Tuning a minibinder against ribosomal protein uL22

The starting design is a 91-residue minibinder that sits along an exposed strand of its target, the bacterial large ribosomal subunit protein uL22. Every structure and outcome described here is computed rather than measured.

Target: MRKNEADAFSVLRYARVSPKKLLFVVKDLQGKNALEVLEKLKFVRRKSARYLEKVIRSAIANAEHNKNIPADQLFIKSIVIGRGPMYKRWKPAAYGRATPIRRRTSHIFVYLERRLPE

Starting design: MDEELEELIDEIMERLAPFLANFQGRVYMEMLGSEEEGLSLYIEVEAPDVSFRFDSELYSREEIEELLEEGDAAEEIVEEFKRKIEERASQ

Folding the sequences together gives this model.
Amino acid sequence: MRKNEADAFSVLRYARVSPKKLLFVVKDLQGKNALEVLEKLKFVRRKSARYLEKVIRSAIANAEHNKNIPADQLFIKSIVIGRGPMYKRWKPAAYGRATPIRRRTSHIFVYLERRLPE
Amino acid sequence: MDEELEELIDEIMERLAPFLANFQGRVYMEMLGSEEEGLSLYIEVEAPDVSFRFDSELYSREEIEELLEEGDAAEEIVEEFKRKIEERASQ
Repeated sequence: MRKNEADAFSVLRYARVSPKKLLFVVKDLQGKNALEVLEKLKFVRRKSARYLEKVIRSAIANAEHNKNIPADQLFIKSIVIGRGPMYKRWKPAAYGRATPIRRRTSHIFVYLERRLPE
Repeated sequence: MDEELEELIDEIMERLAPFLANFQGRVYMEMLGSEEEGLSLYIEVEAPDVSFRFDSELYSREEIEELLEEGDAAEEIVEEFKRKIEERASQ
């Protein structure tokens, strides 16, 4: 197995979406053209897709600005989803009580690689 | 969970992510840490050439404290995890 550094990446920490929901959306995105993935994600009506779009756009911008790589040459090398900390919220419940709810966060790492036409 | 352990977990995840990205797949990672149980790592990798799950052995609280006193806890833990993950991936 070859190990190659990514040409660009971006990270979003503490995203307020569960890892399971993200993993479902990222299924089969690896190896695909990043701009094509963004167009596909526009039609996914999930909060997780909006977070993924944000991270992918940021990674593309990093590649364009830092390494002068045209966006259309960038492909998804890998998406790494990390389990983040939980936070607690309270919601009203019956009989004047408040019920605690726990919400999971995620860390989203997107790695891009440049692919040139052969 | 104390602040020092939480910072260590964050640093380990940041250092492992680019290593795991080299499998060129979909990756999930989860670190567990507490004063009672110590520190452990769980990973799922789904990639074109390899798919596997990895569960680390537990770093006890005492082991973590010793490593923190030495000043290189994150580096040492990351290098151990990298080695074991590569062993697992080759099975």

The binder's first strand pairs with the target's, with V27 and M29 making backbone hydrogen bonds along target I79, I81 and R83. Binder R26 and Y28 reach toward a helix around target L23. The binder's first helix lies across the target's sheet, where binder D10 and E14 form salt bridges with target R13. Each design is made from, and compared with, the best so far, called the parent sequence. Only substitutions from an improved design carry forward.

With A21V and Q24P, the binder is predicted to perform far below the parent sequence. In the parent, helix residue A21 rests on target Y111, while loop residue Q24 lies against target K77 and hydrogen bonds to target E113. Valine adds bulk and proline cannot make that bond, but no reliable pose emerges to show which matters.

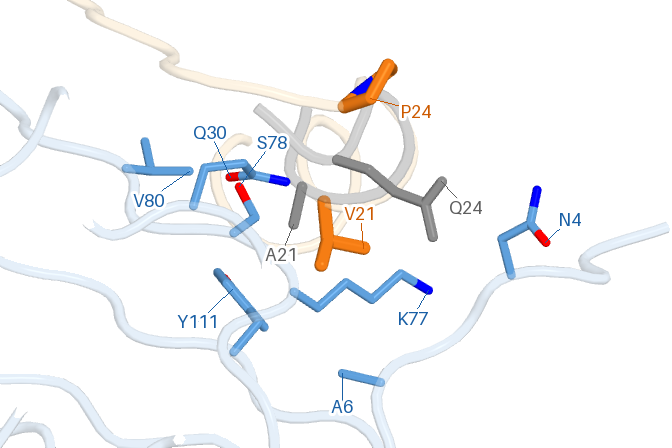
A21V and Q24P, with old side chains in gray, new ones in orange, and target residues including K77 and Y111 in blue. Only one of the repeated predictions is pictured each time, with dashes for its possible hydrogen bonds; the discussion ignores those that don't recur across predictions.

Checked in silico, A21Y with R26M looks like a major downgrade. The parent's R26 touches target L23 and V26 and hydrogen bonds to the L23 backbone, which methionine's side chain cannot do. Tyrosine might also crowd target Y111, although the new complex is too uncertain to tell.

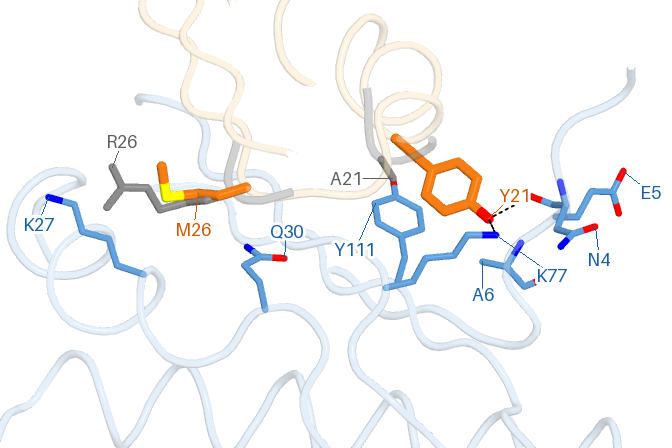
A21Y and R26M near target K27, Q30, K77 and Y111.

Predicted binding after F19W and R26Y is much weaker. Binder position 19, in the first helix, has no consistent target contact before or after. Y26 lies against target L23, V26 and K27 but gives up arginine's hydrogen bond. These contacts do not readily explain so large a drop.

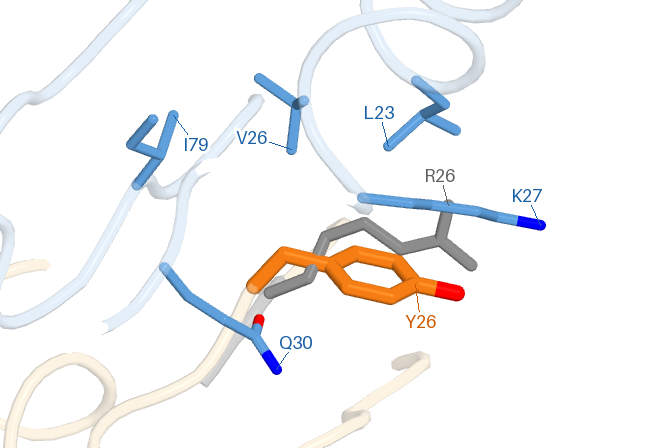
R26Y beside target L23, V26 and K27.

For E14M with Y28N, the computed verdict is weakened binding. M14 trades the salt bridge to target R13 for contact with target V11 and F109. Y28 spans target P19, L23, I81 and R83, whereas the small, polar N28 reaches only L23. Either the lost charge or the lost ring could be responsible.

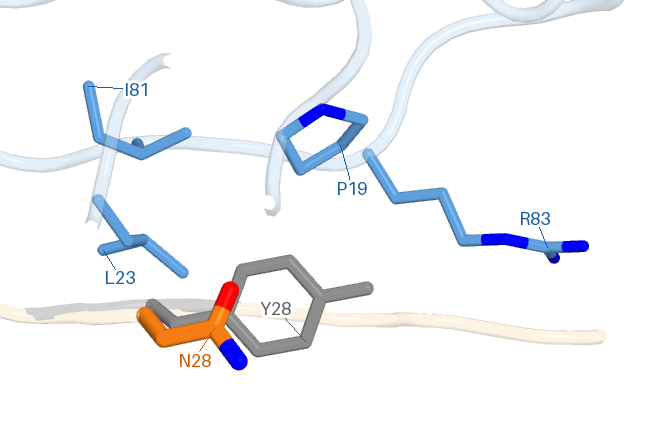
Y28N among target P19, L23, I81 and R83.

Together, P18Y, R26Y and Y28L reduce predicted affinity. In the helix, Y18 touches target N4 and makes a backbone hydrogen bond to target Y111, where proline had rested. Y26 again lies along the target helix, and L28 keeps only target L23. As with asparagine, this suggests that position 28 benefits from tyrosine's reach.

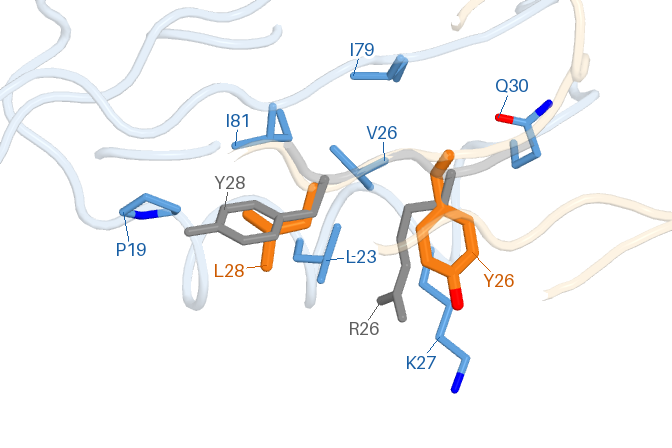
R26Y and Y28L with target P19, L23, V26 and K27.

Modelled with R26T and V27Q, the binder falls far short of the parent sequence and has no dependable pose. Threonine is much shorter than the arginine that reaches target L23, and glutamine puts a polar group where valine meets target V80. Either could unsettle the paired strand.

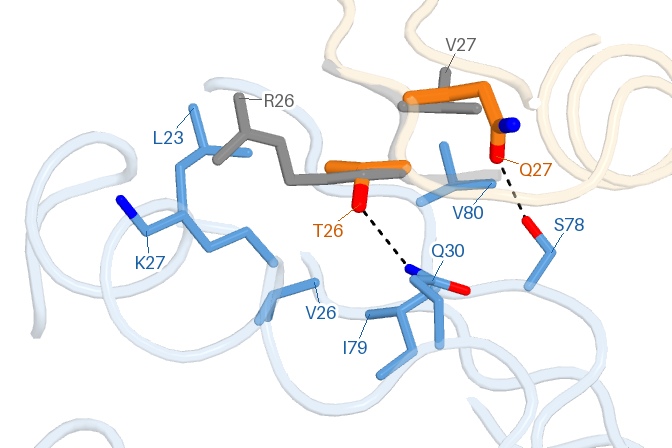
R26T and V27Q near target L23, V26, I79 and V80.

In silico, F23M with L32A looks like a large step down. The parent's F23, at the helix end, touches target M1, while strand residue L32 only grazes target R83. The new binder cannot be placed with confidence, and those peripheral contacts do little to explain why.

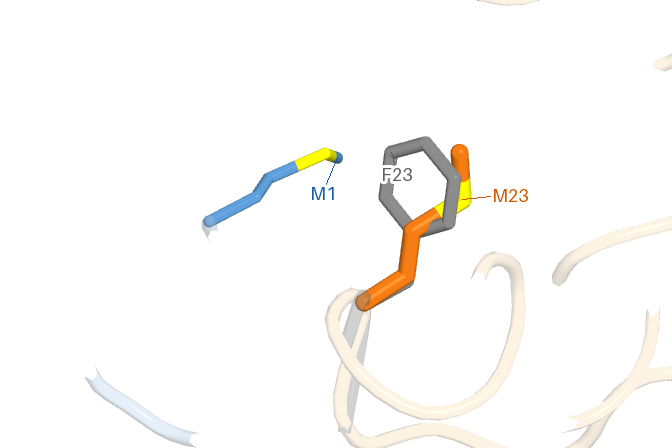
F23M next to target M1.

Binding after V27G and L32W is expected to be much weaker. G27 keeps the backbone bonds to target I79 and I81 but has no side chain to cover target V80. W32, like leucine, just brushes target R83. Lost packing and glycine's flexibility are plausible causes, though neither substitution is tested alone.

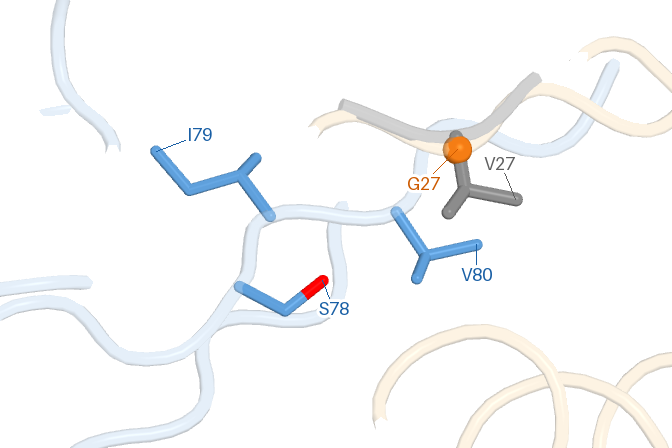
V27G beside target S78, I79 and V80.

The prediction for E14H with E30F is sharply weakened binding, with no trustworthy pose. Both substitutions remove a salt bridge, from helix residue E14 to target R13 and from strand residue E30 to target R83. Those arginines probably prefer acidic partners.

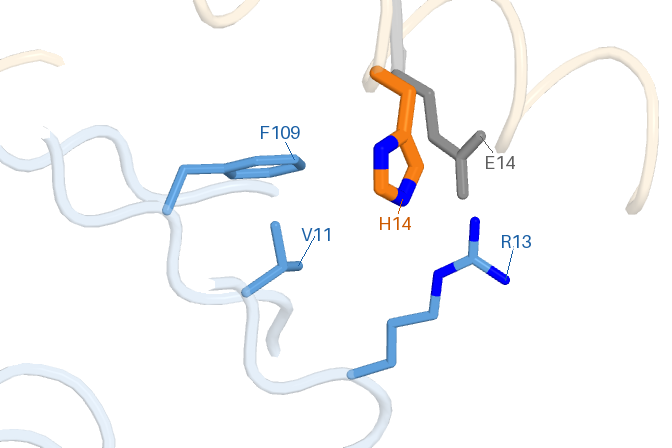
E14H near target V11, R13 and F109.

The Q24N and V27I substitutions enhance predicted affinity, and both enter the parent sequence. N24 drops glutamine's bond to target E113, but hydrogen bonds to target K77 and, through its backbone, to target Q30 and S78. I27 keeps the strand pairing and sets a larger hydrophobic group on target V80. Binder A21 and G25 gain backbone bonds to target S78 and I79, respectively, while binder N22 lets go of target K77. A better seated loop may contribute, but the credit belongs to the pair.

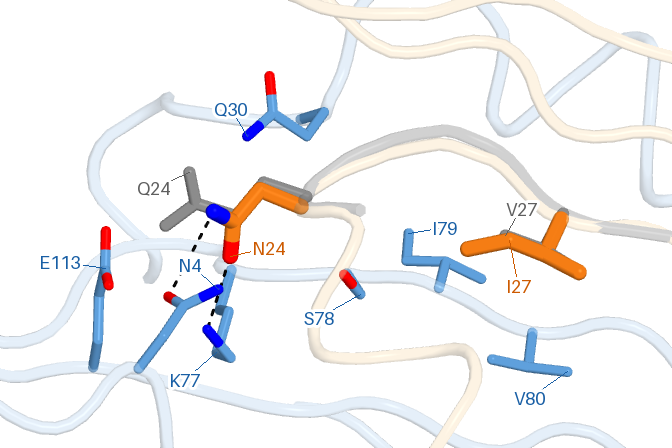
Q24N and V27I with target Q30, K77, S78 and V80.

With Y28E, E30Y and L32Q, the binder is predicted to trail the new parent by a wide margin. All three replaced strand residues meet target R83, L32 only faintly. No clear pose results, but glutamate seems a poor replacement for a ring against the target's nonpolar P19, L23 and I81.

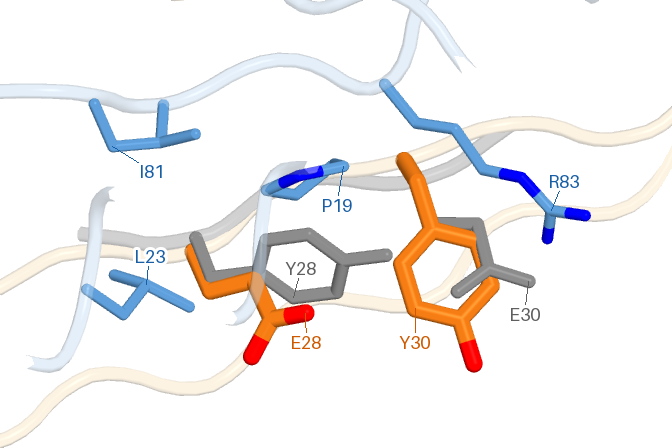
Y28E and E30Y among target P19, L23, I81 and R83.

A computational check of N24S with Y28E points to another severe downgrade, again without a settled pose. Serine may be too short to keep asparagine's bond to target K77. The recurrence of Y28E casts suspicion on losing the ring, without isolating it.

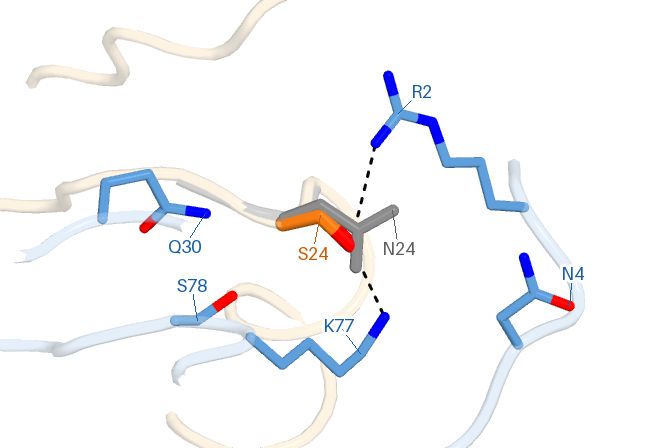
N24S near target Q30, K77 and S78.

Modelled binding after R26I and G33L is stronger, and both carry forward. I26 leaves target L23, keeps target V26 and adds target Q30 and I79, so arginine's hydrogen bond appears dispensable. Isoleucine's branched, nonpolar side chain suits a strand and plausibly fits this patch. Position 33, further along the strand, has no lasting target contact either way, though leucine could act through the binder's fold.

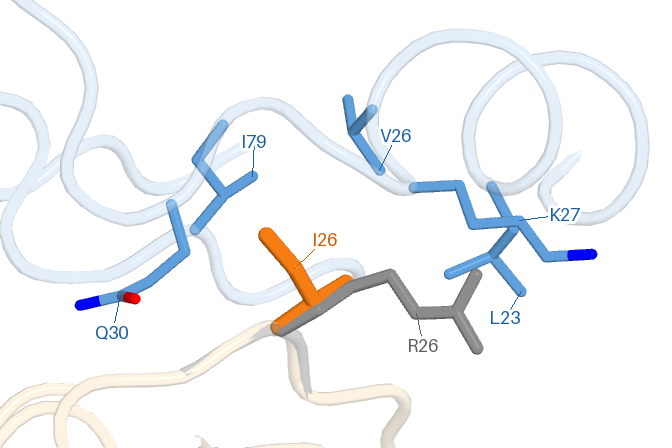
R26I beside target L23, V26, Q30 and I79.

For A17S, I26V and E86I, the computed verdict is about unchanged, so the parent stays. In the first helix, S17 keeps contact with target F109 and adds a hydrogen bond to target Y111. Valine at binder position 26 retains only target V26, and position 86, in the third helix, stays off the interface. Small gains and losses may cancel.

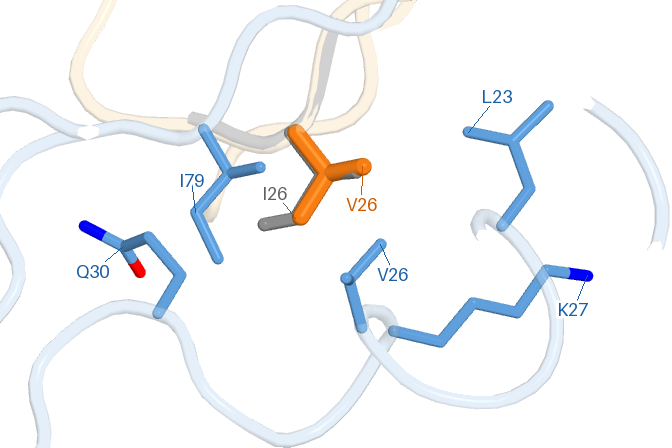
I26V with target V26, Q30 and I79.

The N24R, I26L and E86D substitutions greatly reduce predicted affinity. R24 keeps the loop's backbone bonds and forms a salt bridge with target E113, but loses the hydrogen bond to target K77 and approaches the positive target R115. L26 keeps isoleucine's partners and adds target K27, while D86 makes no steady contact. Repulsion at position 24 is one possible explanation.

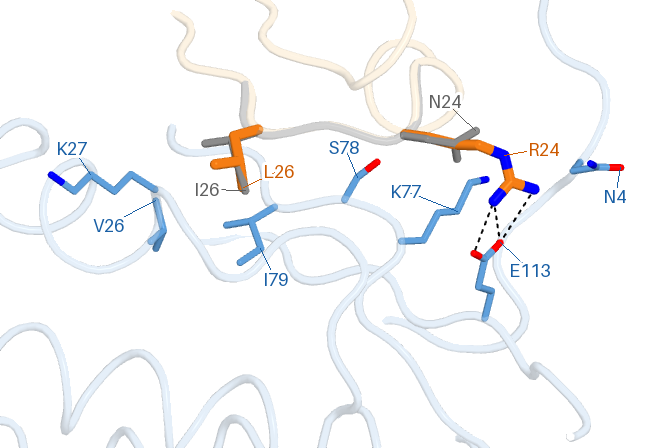
N24R and I26L near target V26, K27, K77 and E113.

With D10L, P18M and E57S, the binder is predicted to outperform the parent sequence, and all three are kept. L10 exchanges a salt bridge to target R13 and a hydrogen bond to target Y14 for packing against target Y14 and H107. M18 keeps proline's contact with target Y111, adds a backbone bond to it and reaches target F9. Position 57, in the third strand, remains off the interface. Covering these aromatic rings with nonpolar side chains is a likely source of the gain.

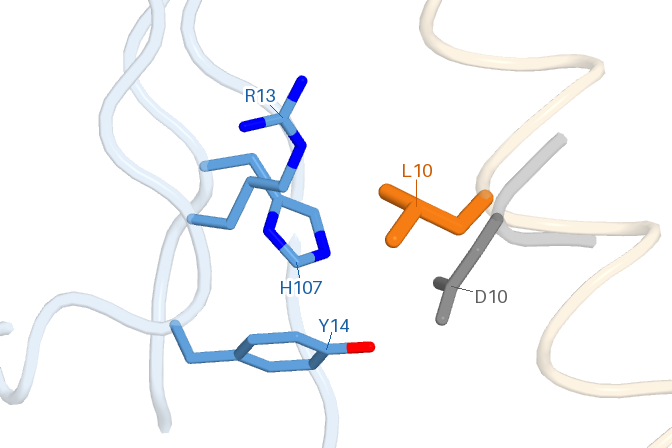
D10L beside target R13, Y14 and H107.

Checked in silico, M13E, E14V and A21P look like a steep downgrade. M13 rests on target G82 and H107, whereas E13 only skims target R13 and H107. V14 loses the salt bridge to target R13 and the contact with target F109. P21 touches target S78, V80 and Y111 but loses the backbone bond to S78. Binder L10 also loses its packing, suggesting that the helix shifts, perhaps strained by proline.

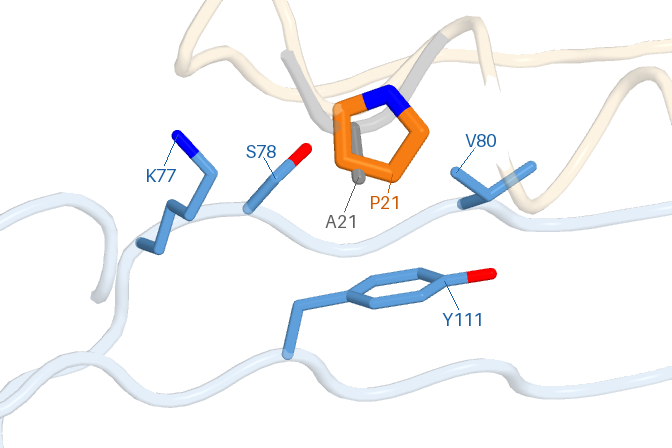
A21P near target S78, V80 and Y111.

The best design overall carries D10L, P18M, Q24N, R26I, V27I, G33L and E57S. It is predicted to bind far better than the starting design, with a confidently modelled interface.

Final design: MDEELEELILEIMERLAMFLANFNGIIYMEMLLSEEEGLSLYIEVEAPDVSFRFDSSLYSREEIEELLEEGDAAEEIVEEFKRKIEERASQ

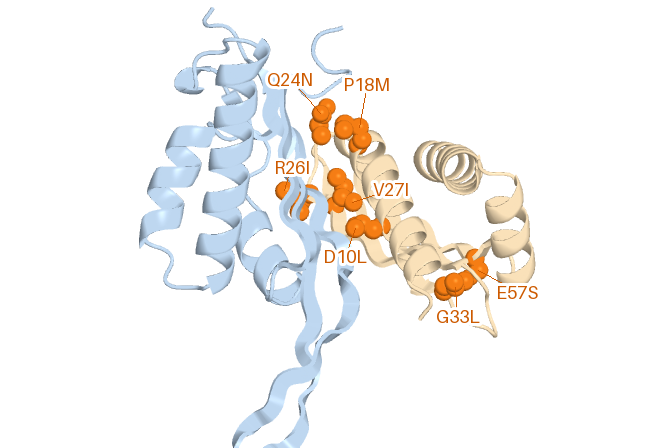
The final complex, with the target in pale blue, the binder in pale orange and the substituted side chains as orange spheres.

The predictions favor a binder whose G25, I27 and M29 backbones pair with the target strand from I79 to R83. Along that binder strand they favor isoleucine at 26 against target V26 and I79, isoleucine at 27 over target V80, tyrosine at 28 across target P19 and L23, and glutamate at 30 beside target R83. In the preceding loop, the neutral, polar N24 suits target K77. On the binder's helix they favor nonpolar side chains at 10, 13 and 18 against the target's aromatic residues, glutamate at 14 for target R13, and small residues at 17 and 21.

Because the substitutions come in groups, what to avoid is an inference. The predictions disfavor designs that lose the ring at 28, put glycine or glutamine at 27, remove the acids at 14 or 30, enlarge 21, or place proline or arginine at 24.